Substitutions in a nanobody directed at NirD

A protein surface that mixes short strands with exposed loops poses a problem of chemical matching. Polar groups give up water when they are covered and need new partners, while nonpolar side chains need a close fit. The site considered here, on the nitrite reductase small subunit NirD from Neiella, presented both kinds of group, including several carboxylates. The binder was a 125-residue nanobody.

Target sequence: MSDSWISVCDESVLVPDTGICAKVGEDHVAIFKVAGSGDLFAISNICPFGNASVLSRGLIGEVDGQLYVASPLLKQRFRLNDGVCLDDESITIATYPVRVSDGQVEIAA

Starting nanobody sequence: QVQLVESGGGVVQTGDSLMLSCTVSGHTSGAYPVGWFRQTPRKQREFVAAIHPYSGSAIYGNSVKGRFTVSRDNAKNMVYLRMNSLKPEDTAVYFCAVIRRGYGRLTEPESYDYWGQGTQVTVSS

Here is the predicted structure of the unmutated complex.
């Protein structure tokens, strides 16, 4: 099977610039919808600096035209499109393909 | 399962260049950070270079910075390590690896879930 899309919620659950956490298999996944563009991002919800499932509660910001989420723990910043920690580029978190299909938010995992 | 195959190793002379390739296969290939490590029999596995998915941002070990370049071609699920100005101390088995799990530190071998079999690079003086 070349992909495996898993429905996680109705698209109406996504409030712009607010994250939700979904459990996809054993993974805790943070999903964000960007105000204006409506772009979707899915990343690991686990913040590596505390090994805590918290990133969906982080604040969205922008640097150099790229969006990030700031961890609630110590405000470490993770770029939404590739999971790179902007405060220590040797650290990364997983990203997931995400889409809306038939009114459902789906994650490839 | 994610599988990695290294190629391009061989015997070269000091000062030469060599390019290693890593083919990453699996049904979610291309979305992972890929790292290159090397090992000699007398030493611990050494971080060489790593490249992020999508952005192509790269980080390098101090011993290779300025001489080695990592790049990727996501359409072909390939990652490359171009090694310039090779020295005898670059002689090692070179491995590529990926982080599939939710997070990790790119410089640490323990963060990597899947490893290739390795390819030998030998640099003659």
């Amino acid at each position: 099977m070349s992909d495996s899309w898993i429905s996680v919620c109705d698209e109406s659950v996504l409030v712009p610039d607010t994250g939700i956490c979904a459990k996809v298999g054993e993974d805790h996944v943070a999903i964000f919808k960007v105000a204006g563009s409506g772009d979707l991002f899915a990343i690991s919800n686990i913040c590596p600096f505390g090994n805590a499932s918290v990133l969906s509660r982080g604040l969205i910001g922008e640097v150099d035209g790229q969006l990030y989420v700031a961890s609630p723990l110590l405000k470490q910043r993770f770029r939404l499109n590739d999971g790179v920690c902007l405060d220590d580029e040797s650290i990364t978190i997983a990203t997931y393909p995400v889409r809306v299909s038939d009114g459902q938010v789906e994650i490839a995992a | 399962q994610v599988q990695l195959v290294e190629s391009g190793g061989g015997v070269v002379q000091t000062g030469d260049s060599l390019m290693l390739s890593c083919t990453v296969s699996g049904h979610t290939s291309g979305a992972y950070p890929v790292g290159w490590f090397r090992q000699t029999p007398r030493k611990q596995r050494e971080f060489v270079a790593a490249i992020h998915p999508y952005s192509g941002s790269a980080i390098y070990g101090n011993s290779v910075k300025g001489r080695f370049t990592v790049s990727r071609d996501n359409a072909k699920n390939m990652v490359y390590l171009r090694m310039n100005s090779l020295k005898p101390e670059d002689t090692a088995v070179y491995f590529c690896a990926v982080i599939r799990r939710g997070y990790g530190r790119l410089t640490e071998p323990e963060s990597y879930d899947y490893w290739g079999q390795g390819t030998q690079v030998t640099v003659s003086s």

All structures and changes in binding described here were computed, and none was measured. Residues are numbered sequentially along each chain, without an antibody numbering scheme.

At the start, the nanobody's third binding loop, CDR3, made backbone hydrogen bonds with target S90, T92 and A94, while CDR2 lay against target D82, V84, E89 and S90. Every substitution below was made in the nanobody, and each mutant was compared with the reference, meaning the best design up to that point.

1. G102I and G104Q replaced CDR3 glycines whose backbones hydrogen-bonded to target A94 and T92, respectively. Relative to the reference, the pair greatly weakened the predicted association. The mutant could not be placed reliably on the target. Larger side chains may have crowded the closely paired backbones, although neither substitution could be blamed individually.

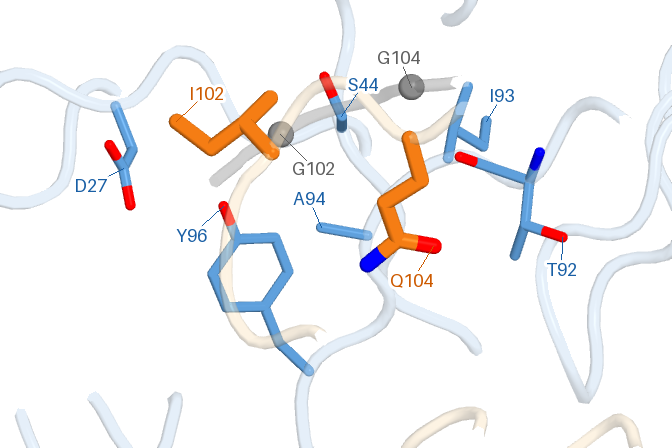
G102I and G104Q near target T92, I93 and A94, with old side chains in gray, new ones in orange and target residues in blue. Each close-up shows one of several predicted models, with close polar atoms joined by dashes; some don't hold up in repeat predictions, and the text doesn't count them.

2. H27L changed a CDR1 histidine that grazed target M1 and S2. In terms of predicted binding, it was an improvement, and the mutant became the reference. Leucine made only a glancing contact with target D3, so the contacts did not explain the gain.

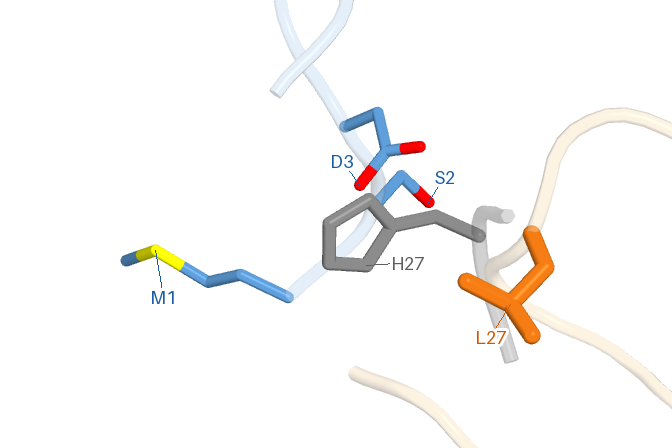
H27L beside target M1, S2 and D3.

3. L27N, T28L and S57R were combined. In CDR1, L27 skimmed target D3 and T28 rested on P97; in CDR2, S57 brushed target R79. The modelled complex was strongly destabilized. R57 formed a salt bridge with target E89, but neither N27 nor L28 held a lasting contact. The new charge pair apparently could not offset the costs of the combination.

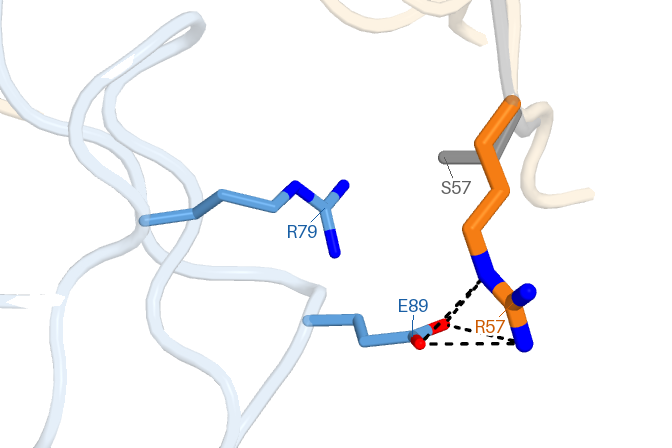
S57R with target R79 and E89.

4. I59V shortened a CDR2 side chain lying against target S90, and G102P replaced the glycine whose backbone bonded to target S44 and A94. With both in place, the target was predicted to be engaged better, and both were carried forward. V59 only grazed target E89 and S90. P102 lost the S44 bond, kept the A94 bond and settled against target I46. Proline restricts backbone motion and offers a nonpolar ring, either of which may have helped, but this mutant did not separate the two substitutions.

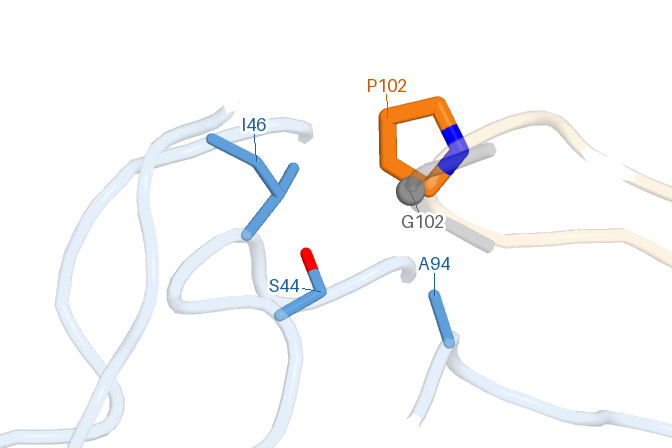
G102P with target S44, I46 and A94.

5. G26L, S57N and Y103S altered all three loops. G26 lightly touched target M1 and S2, and S57 grazed R79 and E89. Y103 lay against target I46, P48, N51 and I93 and hydrogen-bonded to N51. The substitutions sharply weakened the computed association. L26 and N57 remained marginal, while S103 retained only target P48 and I93. Loss of the broad aromatic ring and its hydrogen bond was the likeliest cause, though it was not isolated.

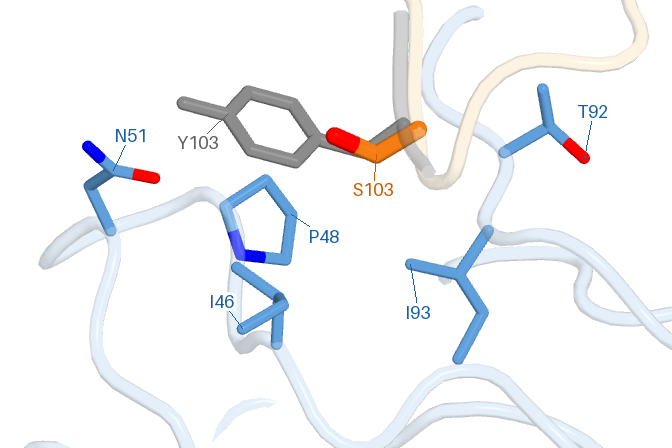
Y103S among target I46, P48, N51 and I93.

6. H52W, S57D and Y103L changed the same serine and tyrosine, together with a CDR2 histidine that leaned on target V84 and hydrogen-bonded to the E89 backbone. For predicted binding, this was a long step backward. No dependable arrangement of the complex emerged. Tryptophan may have been too bulky, aspartate may have been repelled by target E89, and leucine could not supply tyrosine's hydrogen bond.

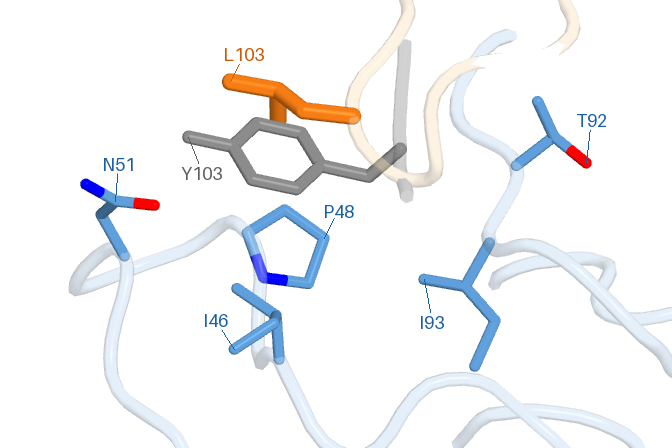
Y103L laid onto the reference pose, near target I46, P48, N51 and I93.

7. H52R changed only that histidine, beside target V84 and E89. The substitution severely destabilized the modelled complex. Arginine preserved both interactions, and nanobody R100 gained a salt bridge with target D27, but nanobody P33 lost contact with target T92. The contacts hardly accounted for so large a loss; a long, charged side chain may have been costly to accommodate here.

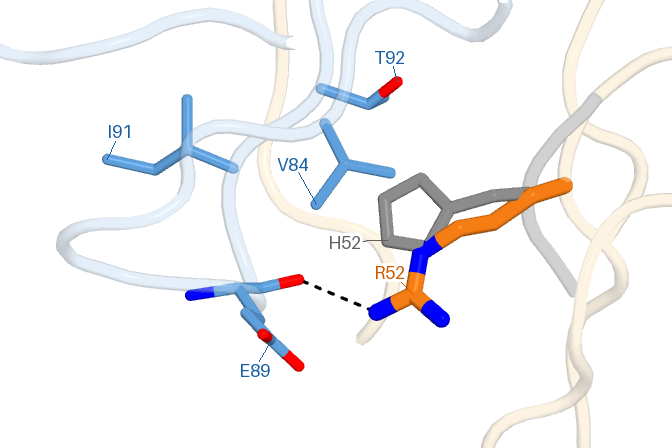
H52R with target V84, E89, I91 and T92.

8. H52M and P102E replaced the histidine again, along with the proline that lay against target I46 and bonded to A94. The mutant was predicted to engage the target far worse than the reference did. Its position on the target was uncertain. Methionine lacks histidine's hydrogen-bond donor, and glutamate would bring charge to a nonpolar contact, so either could have contributed.

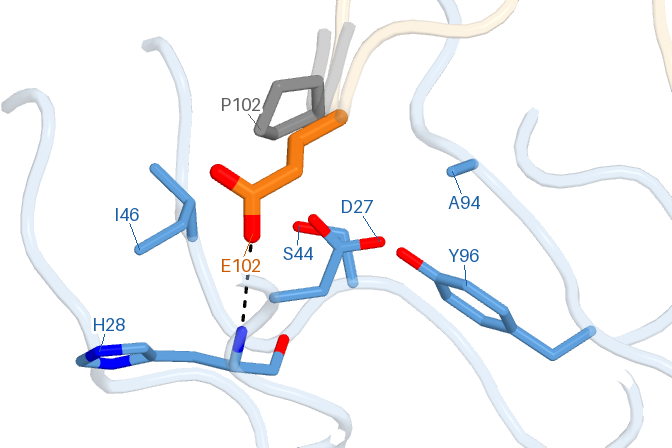
P102E near target S44, I46 and A94.

9. V34M enlarged a CDR1 residue that had no persistent contact with the target. Relative to the reference, it weakened the predicted association. Methionine also stayed clear of the target, but nanobody T28 lost a hydrogen bond to target D3. The effect was presumably indirect, perhaps through a shift in CDR1.

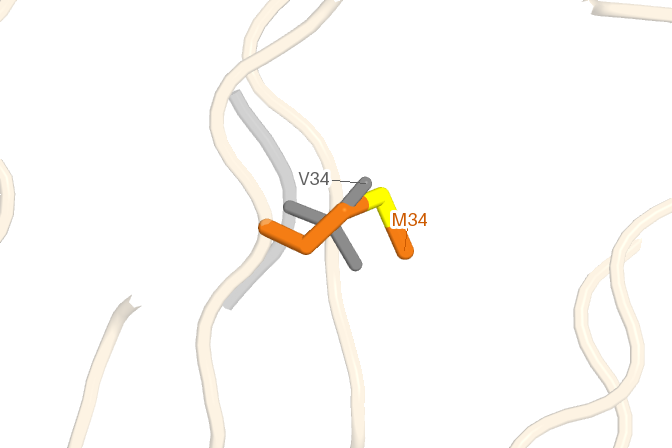
V34M, with no target residue close enough to be drawn.

10. Y54L and Y103N removed two aromatic rings, one in CDR2 against target D82 and the other in CDR3 against target I46, P48, N51 and I93. In computed binding, the mutant fell far behind the reference. L54 merely skimmed target N81 and D82. N103 kept I93 and bonded to the I46 backbone, but lost P48 and N51, while nanobody P102 parted from I46. A new hydrogen bond seemed a poor exchange for this packing, although Y54L may have shared the cost.

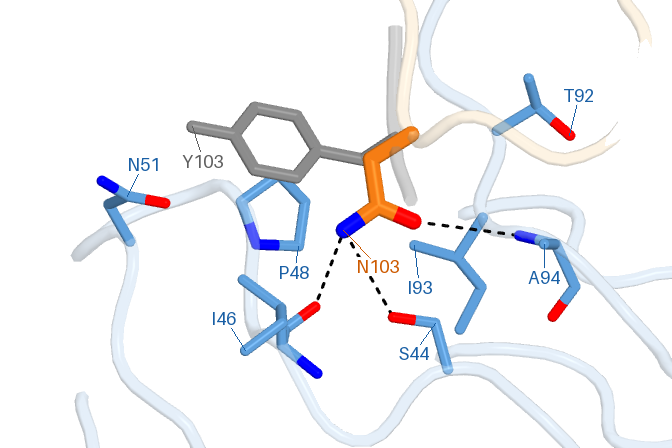
Y103N among target I46, P48, N51 and I93.

11. S55G removed a CDR2 side chain that, in this reference, only brushed target D82. It left the predicted stability of the complex essentially unchanged and was not retained. Glycine made no sustained contact, suggesting that the serine had contributed little in this setting.

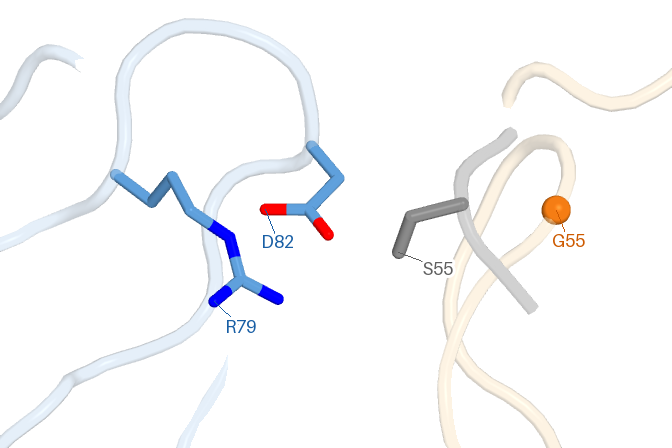
S55G near target R79 and D82.

12. Y54M, G104S and L106K were made together. Y54 rested on target D82, G104 paired with the T92 backbone, and L106 both lay against S90 and bonded to its backbone. With these substitutions in place, predicted engagement was much poorer. The model gave no trustworthy placement. Adding a side chain at 104 or a charge at 106 may have disturbed the backbone pairing, but the individual effects were unresolved.

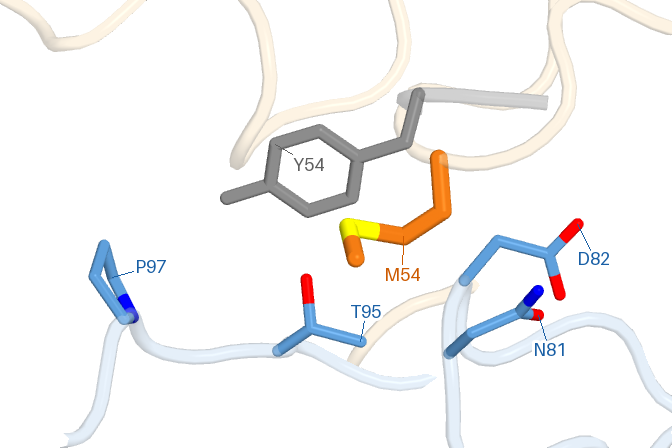
Y54M laid onto the reference pose, near target N81, D82, T95 and P97.

13. L27I, T28K and V59Y replaced a leucine grazing target M1, a threonine hydrogen-bonded to D3 and a valine skimming E89 and S90. Together they did not appreciably alter the computed association, and the reference stood. I27 remained peripheral, K28 formed a salt bridge with target D3, and Y59 lay more fully against E89 and S90. Nanobody Y54 gained a hydrogen bond to target T95, while P102 lost I46. Gains and losses may have cancelled.

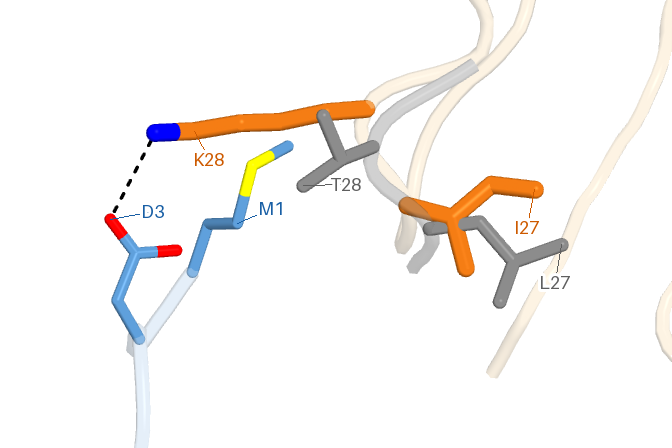
T28K and L27I beside target M1 and D3.

14. H52N, Y54N and V59I reworked CDR2, where H52 met target V84 and the E89 backbone, Y54 rested on D82, and V59 grazed E89 and S90. In predicted binding, the mutant was an advance, and it became the reference. N52 kept V84 without the E89 bond, N54 nestled against target N81 and bonded to its backbone, and I59 restored the firmer S90 contact. Nanobody P33 lost target T92. Compact, neutral amides may have suited these polar loops, but no single substitution could be credited.

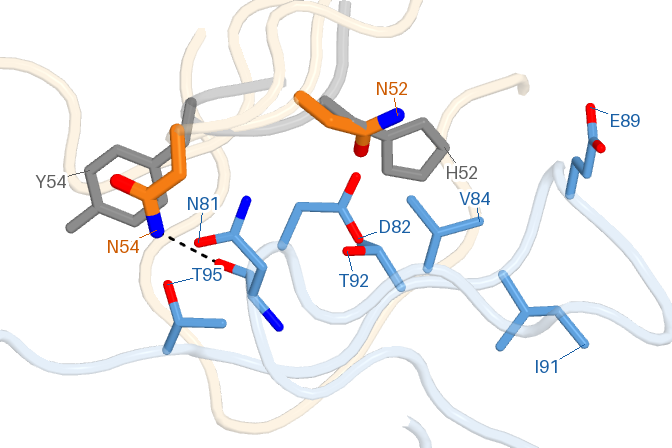
H52N and Y54N near target N81, D82, V84 and E89.

15. N52E, G104S and R105K changed the asparagine against target V84, the glycine paired with T92, and a CDR3 arginine. That arginine formed a salt bridge with target D88, hydrogen-bonded to S90 and lay along S90 and I91. The combination was predicted to destabilize the complex greatly. No reliable binding geometry was found. Glutamate added negative charge near an acidic loop, serine may have crowded the backbones, and lysine lacks arginine's broad hydrogen-bonding group.

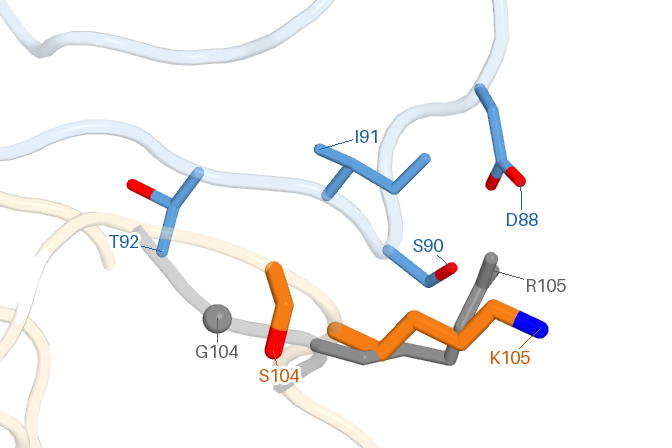
R105K and G104S laid onto the reference pose, with target D88, S90, I91 and T92.

16. L27F enlarged the CDR1 leucine, which made slight contact with target D3. In the model, the target was engaged about as well as before, so leucine stayed. Phenylalanine likewise only brushed D3, consistent with a peripheral position. Nanobody R100 gained a salt bridge with target D3, without evident benefit.

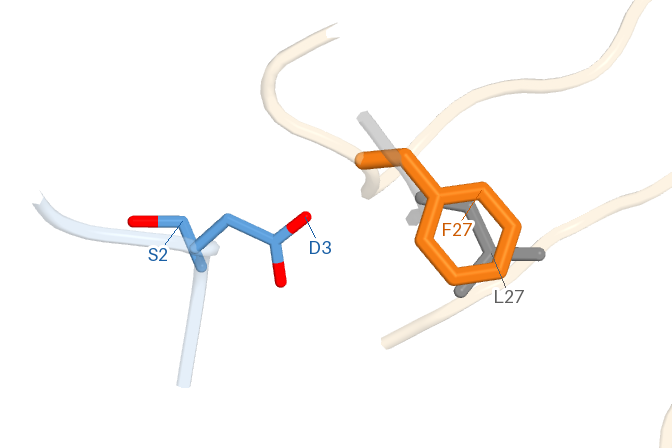
L27F beside target S2 and D3.

17. I59Y replaced the CDR2 isoleucine lying against target S90. It left the predicted association much as it was and was not carried forward. Tyrosine covered target E89 as well as S90, but the extra contact with this polar surface apparently offered little net gain.

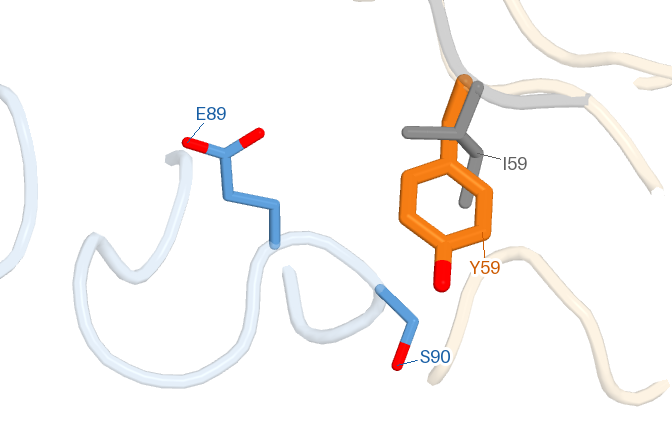
I59Y with target E89 and S90.

18. P102G returned the CDR3 proline, which lay against target I46 and bonded to A94, to glycine. For predicted binding, this was a large step backward. The A94 backbone bond survived, but the I46 contact disappeared and nanobody Y103 no longer lay against target N51. This single substitution showed that proline mattered in the model, probably by supplying a nonpolar contact and steadying the neighboring tyrosine.

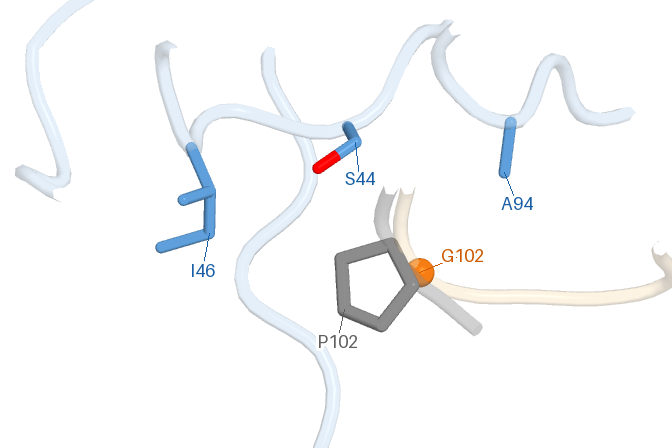
P102G with target S44, I46 and A94.

The best design overall was mutant 14, which was predicted to bind far better than the starting nanobody and had a confidently modelled interface. It carried H27L, H52N, Y54N and G102P, with position 59 back at its original isoleucine.

Final nanobody sequence: QVQLVESGGGVVQTGDSLMLSCTVSGLTSGAYPVGWFRQTPRKQREFVAAINPNSGSAIYGNSVKGRFTVSRDNAKNMVYLRMNSLKPEDTAVYFCAVIRRPYGRLTEPESYDYWGQGTQVTVSS

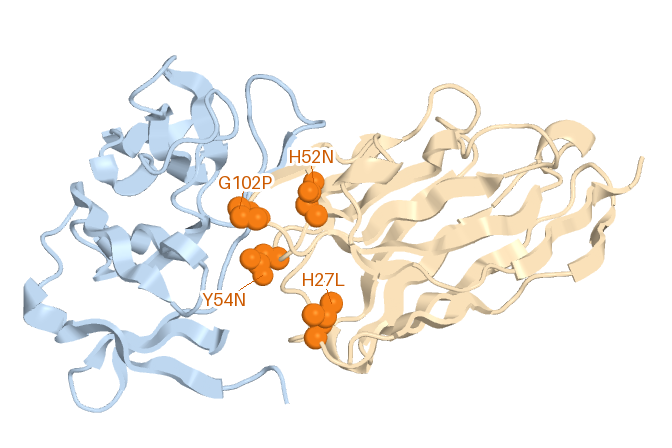
The final complex, with the target in pale blue, the nanobody in pale orange and side chains that differ from the start as orange spheres.

The predictions favored an interface built on CDR3 backbone pairing with target S90, T92 and A94. Along it, they favored proline at nanobody position 102 against target I46, and tyrosine at 103 to cover target I46, P48 and I93 and bond to N51. They also supported keeping G104 against the target strand, R105 paired with target D88 and L106 against target S90 and T92. The evidence for positions 103 to 106 came only from combined substitutions.

In CDR2, the predictions favored the combination of small, neutral amides at 52 and 54, facing target V84 and N81, with isoleucine at 59, where tyrosine served about equally. Position 27 accepted leucine or phenylalanine. The changes to avoid were arginine at 52, methionine at 34 and a return to glycine at 102 and, less certainly, a smaller residue at 103 or any side chain at 104. Although the site was acidic, no mutant that added a salt bridge improved predicted binding.